User: The target is a thioester reductase (TE) domain-containing protein from Bacillaceae: MNHIYFITGYPGFIATKLVSAIQTEYPSSTFYLLILKHEREIAERKLKSQPKNVHLVEGDITKHDLGLDTNTIEDLYESVTHCVHLAALYDLTVAYEPAYLCNVVGTKNVLTFLGKCPSLQRFCYFSTAYVSGDEKGLMMENDIRMPSRFRNYYEQTKHEAEVQVRNKMHELPITIIRPGIIVGDSKTGETLKFDGPYFMMQFIKRLAKFPIPYIGKTSSKIHLVPIDFIIEASVFLMHDRVGESKTYHVLSPNSPSIQEAYTLLCQELLGKKPSWTLNRKIAEQCLSISYISKWLGVPLETLSYFSHDATYDTSQLLQDLDGSGIECRSFNEYVGAIVNYYKNNAHDKSLIRY

The starting design is a 93-residue minibinder: GKEEKLIAIRFAAELFRAVIKPDEKNMLKALKEWLEDVLEDFEEEEDDSDDFDADEISEKFKKALRKHGVDPDSPHAKKLADYIKDVLEKLNE

Modelled complex:
């Protein structure tokens, strides 16, 4: 059976990896990749390294009919069997209006499009584990309750968008993927961006000549997930019947504490462990000063994730992956690959995010 | 400004304390006195300059070391004084 994929978010990191993995598993597949006009050159360069049957479609999820002309969208209505919605404005400092337009209105426009696709077999929606906001305790995979507060407008608009998607789960064959904090490939360390936990490595590197501090005291966990596990799990769950009408926390079942992850990064990067604790208030004051934050290589807004006291249930994920051969490696098993890639590519400006 | 310089100096002091061993009590006393002296000098300044004089501040540490019976030219004390100067110069960048 020939699958016809409509994918938003190309040429982003997940989208690029997902297309390649699907082509390997389903070599007769056809792809329509929705791209912004200004992304065409980057997307075309990536396509020269891709198999045939991949088509770039210029559009915009924030526009009526996805910014597509009538003939194009009507052809897609008739043919699309699978949709993956990855396009989002991912920026922890974003204003509400741009985030709402891209994440909420854009997702609603995709849902409207899919409602007109009679051949649709699966819609795979990429959400985030952080739709939970700042809620504490155990977060269940089916939980979409309104949290007390969101850390930023990205989290808020992703929550609003997922609510829109869930309202269609009885009408459309939907799989919801909620990644944790994405890091590079568990074997090669490869990533397209050095943000999130990579800022920890920048901080450690800046202070390499000194005893390395922990920043404050915390028992919080960090919910890391390597990109290869996200891709393998998502490809399986979006094609297998078990994944229909399901929501998954796609993150490590055995998340380390922030201090454990930081210690492993420090040991792997410098061959030594942190030996003292820098007061968190002092660290916050330092990072609030632009030239100090730049020198340390850590944006102030990343600190709020070091005190997140949620854990994320993965029971449905583990049950539905059972027997597939797909497993998430523990951070201690792949931290070496992450650090090695970082060390070899730390000067690549295309990867630097601060 | 003045407040940013004070935050930078406190951060540097935390790094320096981490280098000093817990049983090096005279060096810890020198560091504490140095920090208090530098903070007082910044509070007494009339002009709000963005830069601080790393050489001047480092020499104040050497004076504090001598006051507390630590030879500033001894290997460990000299290494610490060099660390202070290096950090302060980088924070001025």

How does it sit?

Model: Along binder helix 1, Glu4, Ile7, Phe11, Glu14, Leu15, Ala18 and Val19 line a largely hydrophobic target surface. From helix 4, Tyr83 and Val87 meet target Phe210, and Leu91 meets target Trp295. All structures and binding changes here are computational predictions, not measurements.

User: Binder Phe11 touches target Leu278, Cys286, Trp295 and Leu296. What does Phe11 to Gln do?

Model: Predicted binding is much weaker, with no reliable placement of the binder. This greasy patch probably suits an aromatic ring better than a polar amide.

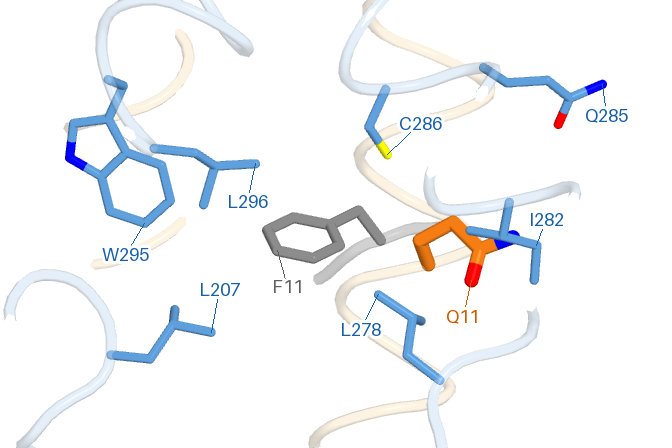
Phe11 to Gln overlaid on the earlier pose, old side chain gray and new orange, with target residues including Leu278, Cys286 and Trp295 in blue. Throughout, dashed lines are the polar contacts of just the one model drawn; the discussion ignores those that don't recur across predictions.

User: Binder Glu4 touches target Ile289, and Leu91 target Trp295. What about Glu4 to Gly with Leu91 to Pro?

Model: The modelled interaction gets weaker, and the pose is uncertain. Both substitutions remove contacting side chains and can destabilize helices, so either could be responsible.

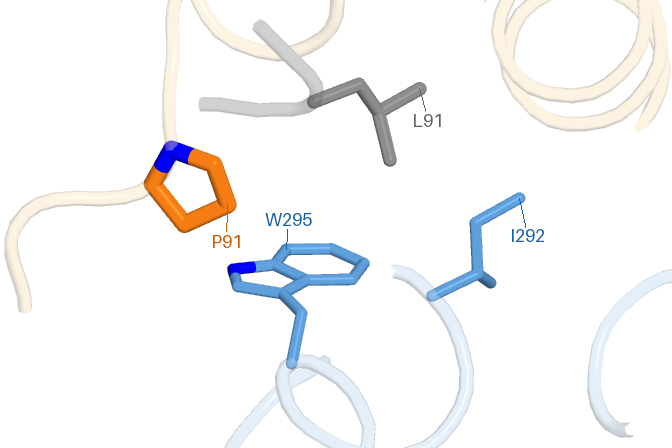
Leu91 to Pro overlaid on the earlier pose, near target Ile292 and Trp295.

User: Binder Ile7 rests against target Gln285, Cys286 and Ile289, while Leu39 in helix 2 has no consistent contact. And Ile7 to Glu with Leu39 to Tyr?

Model: Predicted binding is weaker, without a dependable pose. Burying a charge at position 7 may be costly, or the tyrosine may disturb the binder's fold.

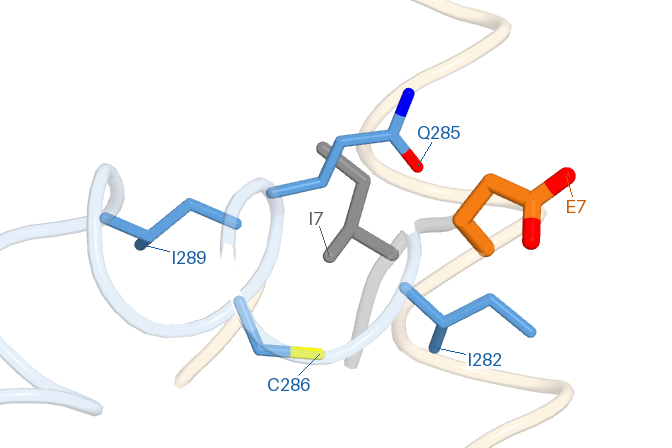
Ile7 to Glu, with target Gln285, Cys286 and Ile289.

User: At that same contact, how does Ile7 to Val fare alongside Arg10 to Met, at a helix 1 position with no regular target partner?

Model: It weakens the modelled interaction, and no clear arrangement emerges. Valine may fill the site less fully, though the methionine's effect cannot be separated.

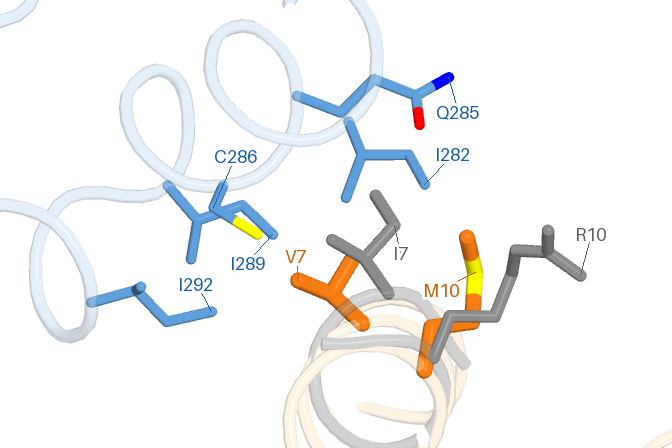
Ile7 to Val and Arg10 to Met overlaid on the earlier pose, near target Ile282, Cys286 and Ile289.

User: Neither binder Ala12 in helix 1 nor the terminal Glu93 keeps a target contact. What comes of Ala12 to Leu with Glu93 to Gln?

Model: Predicted binding is about the same, so the start remains the running best. Neither new residue engages the target, which may explain it, although binder Tyr83 now reaches target Lys209 and Val87 reaches target Trp295.

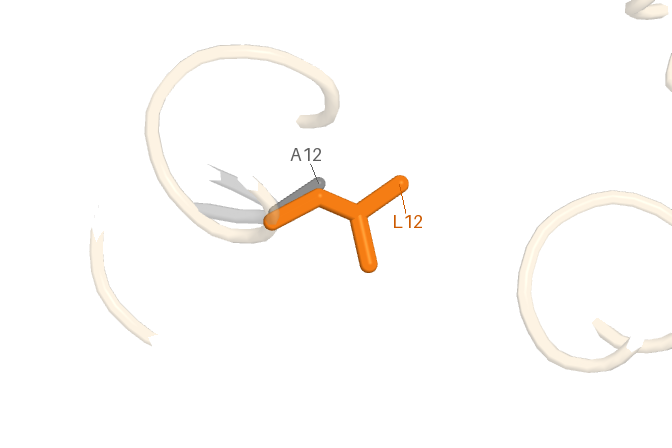
Ala12 to Leu, with no target residue close enough to show.

User: Binder Lys90 in helix 4 only grazes target Trp295. What happens with Lys90 to Glu?

Model: The modelled interaction gets stronger, making this the running best. Glu90 forms a salt bridge with target Arg206 and both hydrogen-bonds to and rests against Trp295. Binder Leu91 also gains target Tyr291. A carboxylate likely complements the arginine where lysine's positive charge is unwelcome.

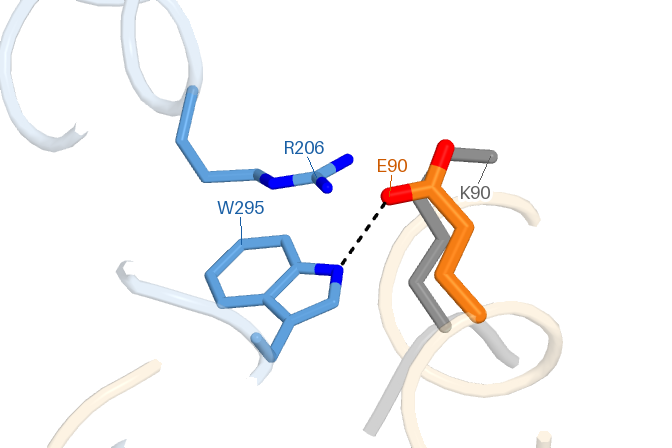
Lys90 to Glu, with target Arg206 and Trp295.

User: Binder Tyr83 now lies against target Lys209 and Phe210, while Ala12 still lacks a partner. What about Ala12 to Leu with Tyr83 to Asn?

Model: Predicted binding is much stronger, and both substitutions carry forward. Asn83 keeps the Lys209 contact, and Leu12 stays off the target. Binder Val87 gains target Trp295, while Val19 loses target Phe210. Removing the bulky ring may let helix 4 settle better. Leu12's earlier neutral pairing points toward position 83, but no step isolates it.

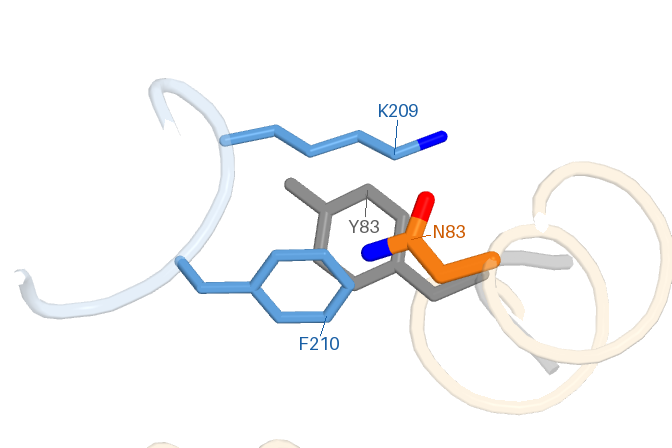
Tyr83 to Asn, with target Lys209 and Phe210.

User: Binder Ile7 still meets target Gln285, Cys286 and Ile289, and Asn83 meets target Lys209. How about Ile7 to Tyr with Asn83 to Glu?

Model: This step makes the modelled interaction far weaker. Tyr7 loses Cys286, and Glu83 only skims target Lys209 and Phe210. Binder Glu90 stops packing against target Trp295, although Glu4 gains a backbone hydrogen bond to target Tyr291. Either larger side chain might shift the binder out of its fit.

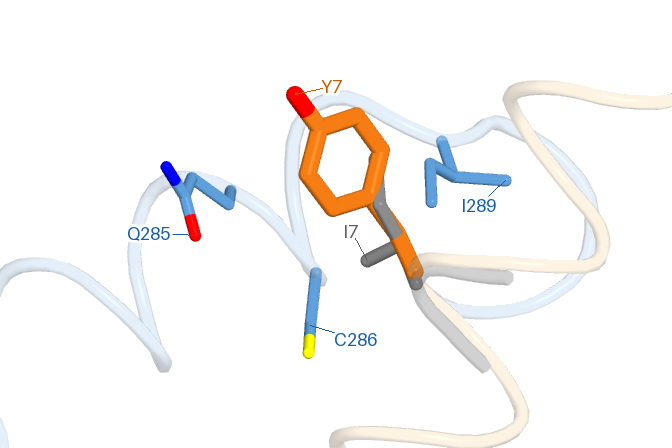
Ile7 to Tyr, with target Gln285, Cys286 and Ile289.

User: Binder Lys5 in helix 1 just brushes target Tyr291. What does Lys5 to Leu do?

Model: Predicted binding becomes much weaker, with no trustworthy pose. So faint an original contact does not explain a loss this large.

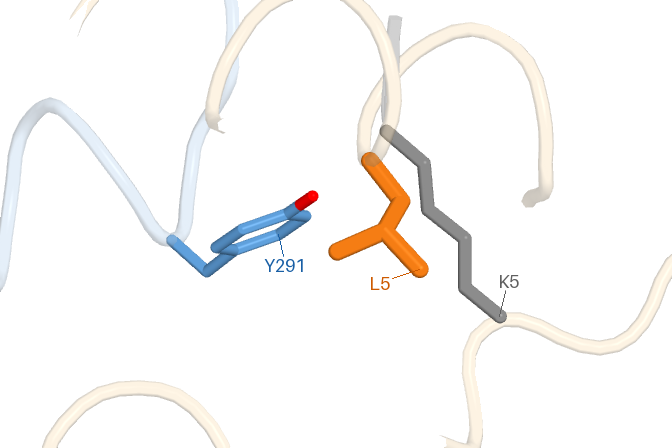
Lys5 to Leu, with target Tyr291.

User: Binder Val19 sits against target Pro211, and Glu93 has no lasting contact. And Val19 to Ala with Glu93 to Gln?

Model: The pair gives stronger predicted binding and joins the running best. Ala19 still touches Pro211, while Gln93 remains unengaged. A smaller side chain may fit more comfortably against the proline, though removing the terminal residue's side-chain charge could contribute.

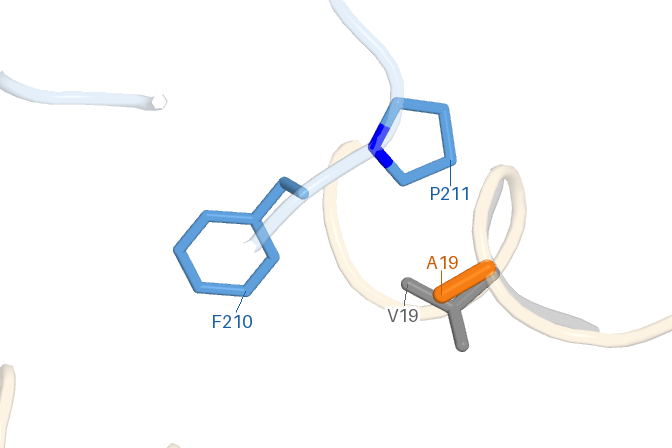
Val19 to Ala, with target Phe210 and Pro211.

User: Binder Phe16 in helix 1 currently leans on target Phe210. What follows from Phe16 to Val?

Model: The modelled interaction gets stronger, so valine is kept. It hardly reaches Phe210, suggesting that the ring's bulk costs more than its contact provides.

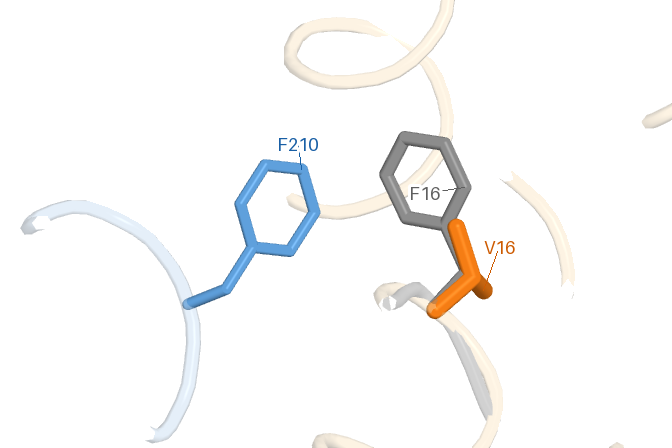
Phe16 to Val, with target Phe210.

User: Binder Glu14 lies against target Trp276 and Leu278. What about Glu14 to Tyr?

Model: Predicted binding is essentially unchanged, and Glu14 stays. Tyrosine keeps both contacts and adds target Ile282, so extra packing here apparently offers little.

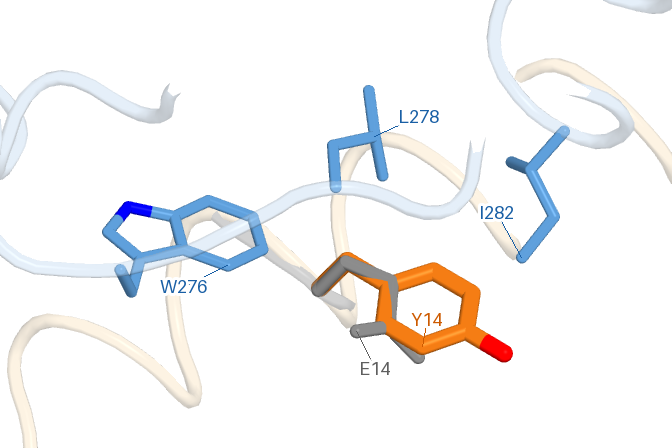
Glu14 to Tyr, with target Trp276, Leu278 and Ile282.

User: Binder Val16 makes only glancing contact with target Phe210. How does Val16 to Ala fare?

Model: The modelled interaction holds about level, so Val16 remains. Alanine also just grazes Phe210, consistent with either smaller residue relieving crowding caused by phenylalanine.

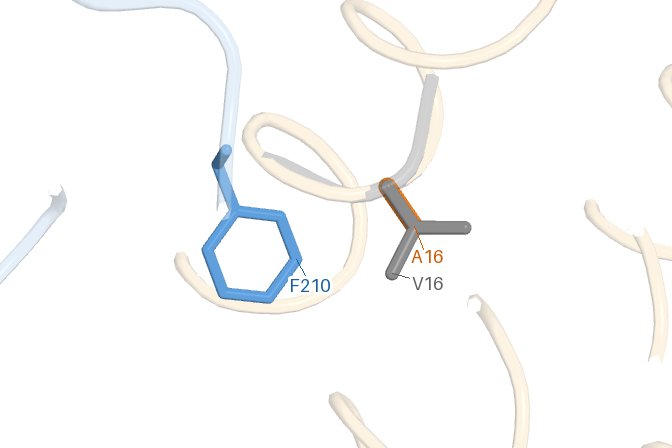
Val16 to Ala, with target Phe210.

User: Binder Val87 touches target Phe210 and Trp295, and Glu90 has its polar links to target Arg206 and Trp295. What about Val87 to Tyr with Glu90 to Leu?

Model: Predicted binding is far weaker. Both new residues touch Trp295, but the salt bridge, the hydrogen bond and position 87's Phe210 contact disappear. Hydrophobic packing probably cannot replace those polar links, and tyrosine may also be too large.

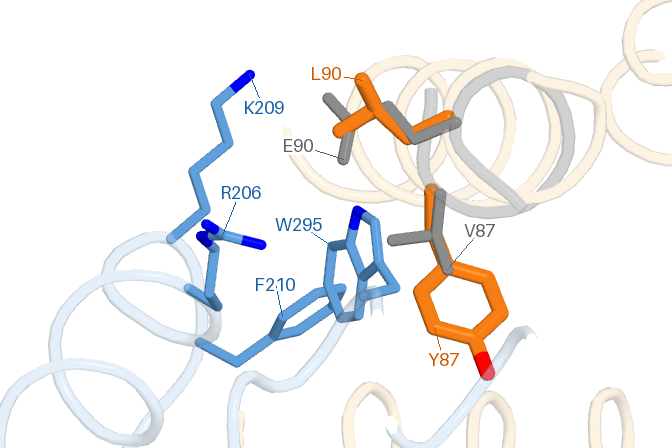
Val87 to Tyr and Glu90 to Leu, with target Arg206, Phe210 and Trp295.

User: Binder Glu4 rests on target Ile289. What does Glu4 to Trp do?

Model: Little changes in predicted binding, so Glu4 is retained. Trp4 touches target Ile289 and Tyr291. That tyrosine gains a hydrogen bond from binder Asp50 but loses binder Leu91, so the changes may cancel.

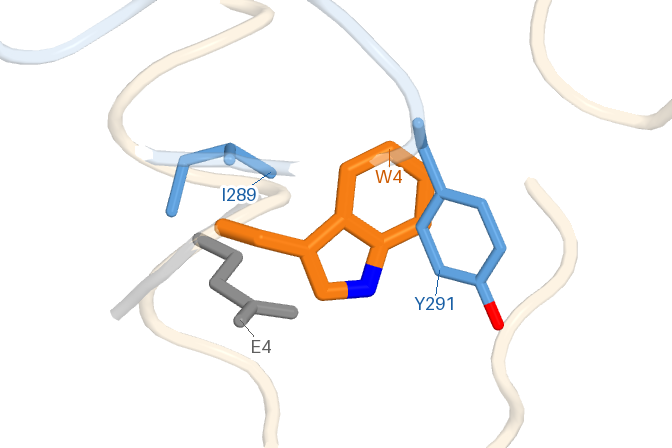
Glu4 to Trp, with target Ile289 and Tyr291.

User: Which design ranks best overall?

Model: The one combining Ala12 to Leu, Phe16 to Val, Val19 to Ala, Tyr83 to Asn, Lys90 to Glu and Glu93 to Gln: GKEEKLIAIRFLAELVRAAIKPDEKNMLKALKEWLEDVLEDFEEEEDDSDDFDADEISEKFKKALRKHGVDPDSPHAKKLADNIKDVLEELNQ

Its predicted binding is much stronger than the start's, with a confidently modelled interface.

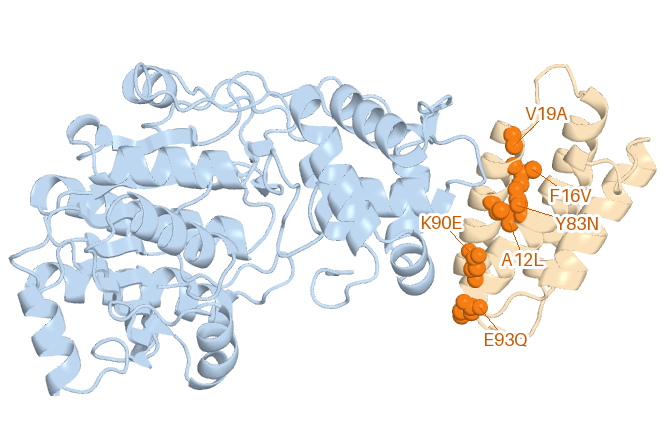
The whole final complex, target pale blue and binder pale orange, with side chains that differ from the start as orange spheres.

User: What does this target want from a binder?

Model: The predictions favor a hydrophobic face on helix 1: Ile7 against target Cys286 and Ile289, aromatic Phe11 against target Leu278 and Leu296, and Leu15 against target Leu207, Phe210 and Trp276. Near target Phe210 and Pro211, they favor compact residues at binder positions 16 and probably 19.

On helix 4, they favor Glu90 paired with target Arg206 and Trp295, flanked by nonpolar Val87 and Leu91. Target Lys209 meets binder Asn83 and forms a salt bridge with binder Asp86.

They disfavor glutamine at binder position 11, leucine at 5 and phenylalanine at 16. Paired substitutions also caution, less certainly, against replacing Ile7, enlarging Val87, removing Glu90's charge or putting helix breakers at the interface.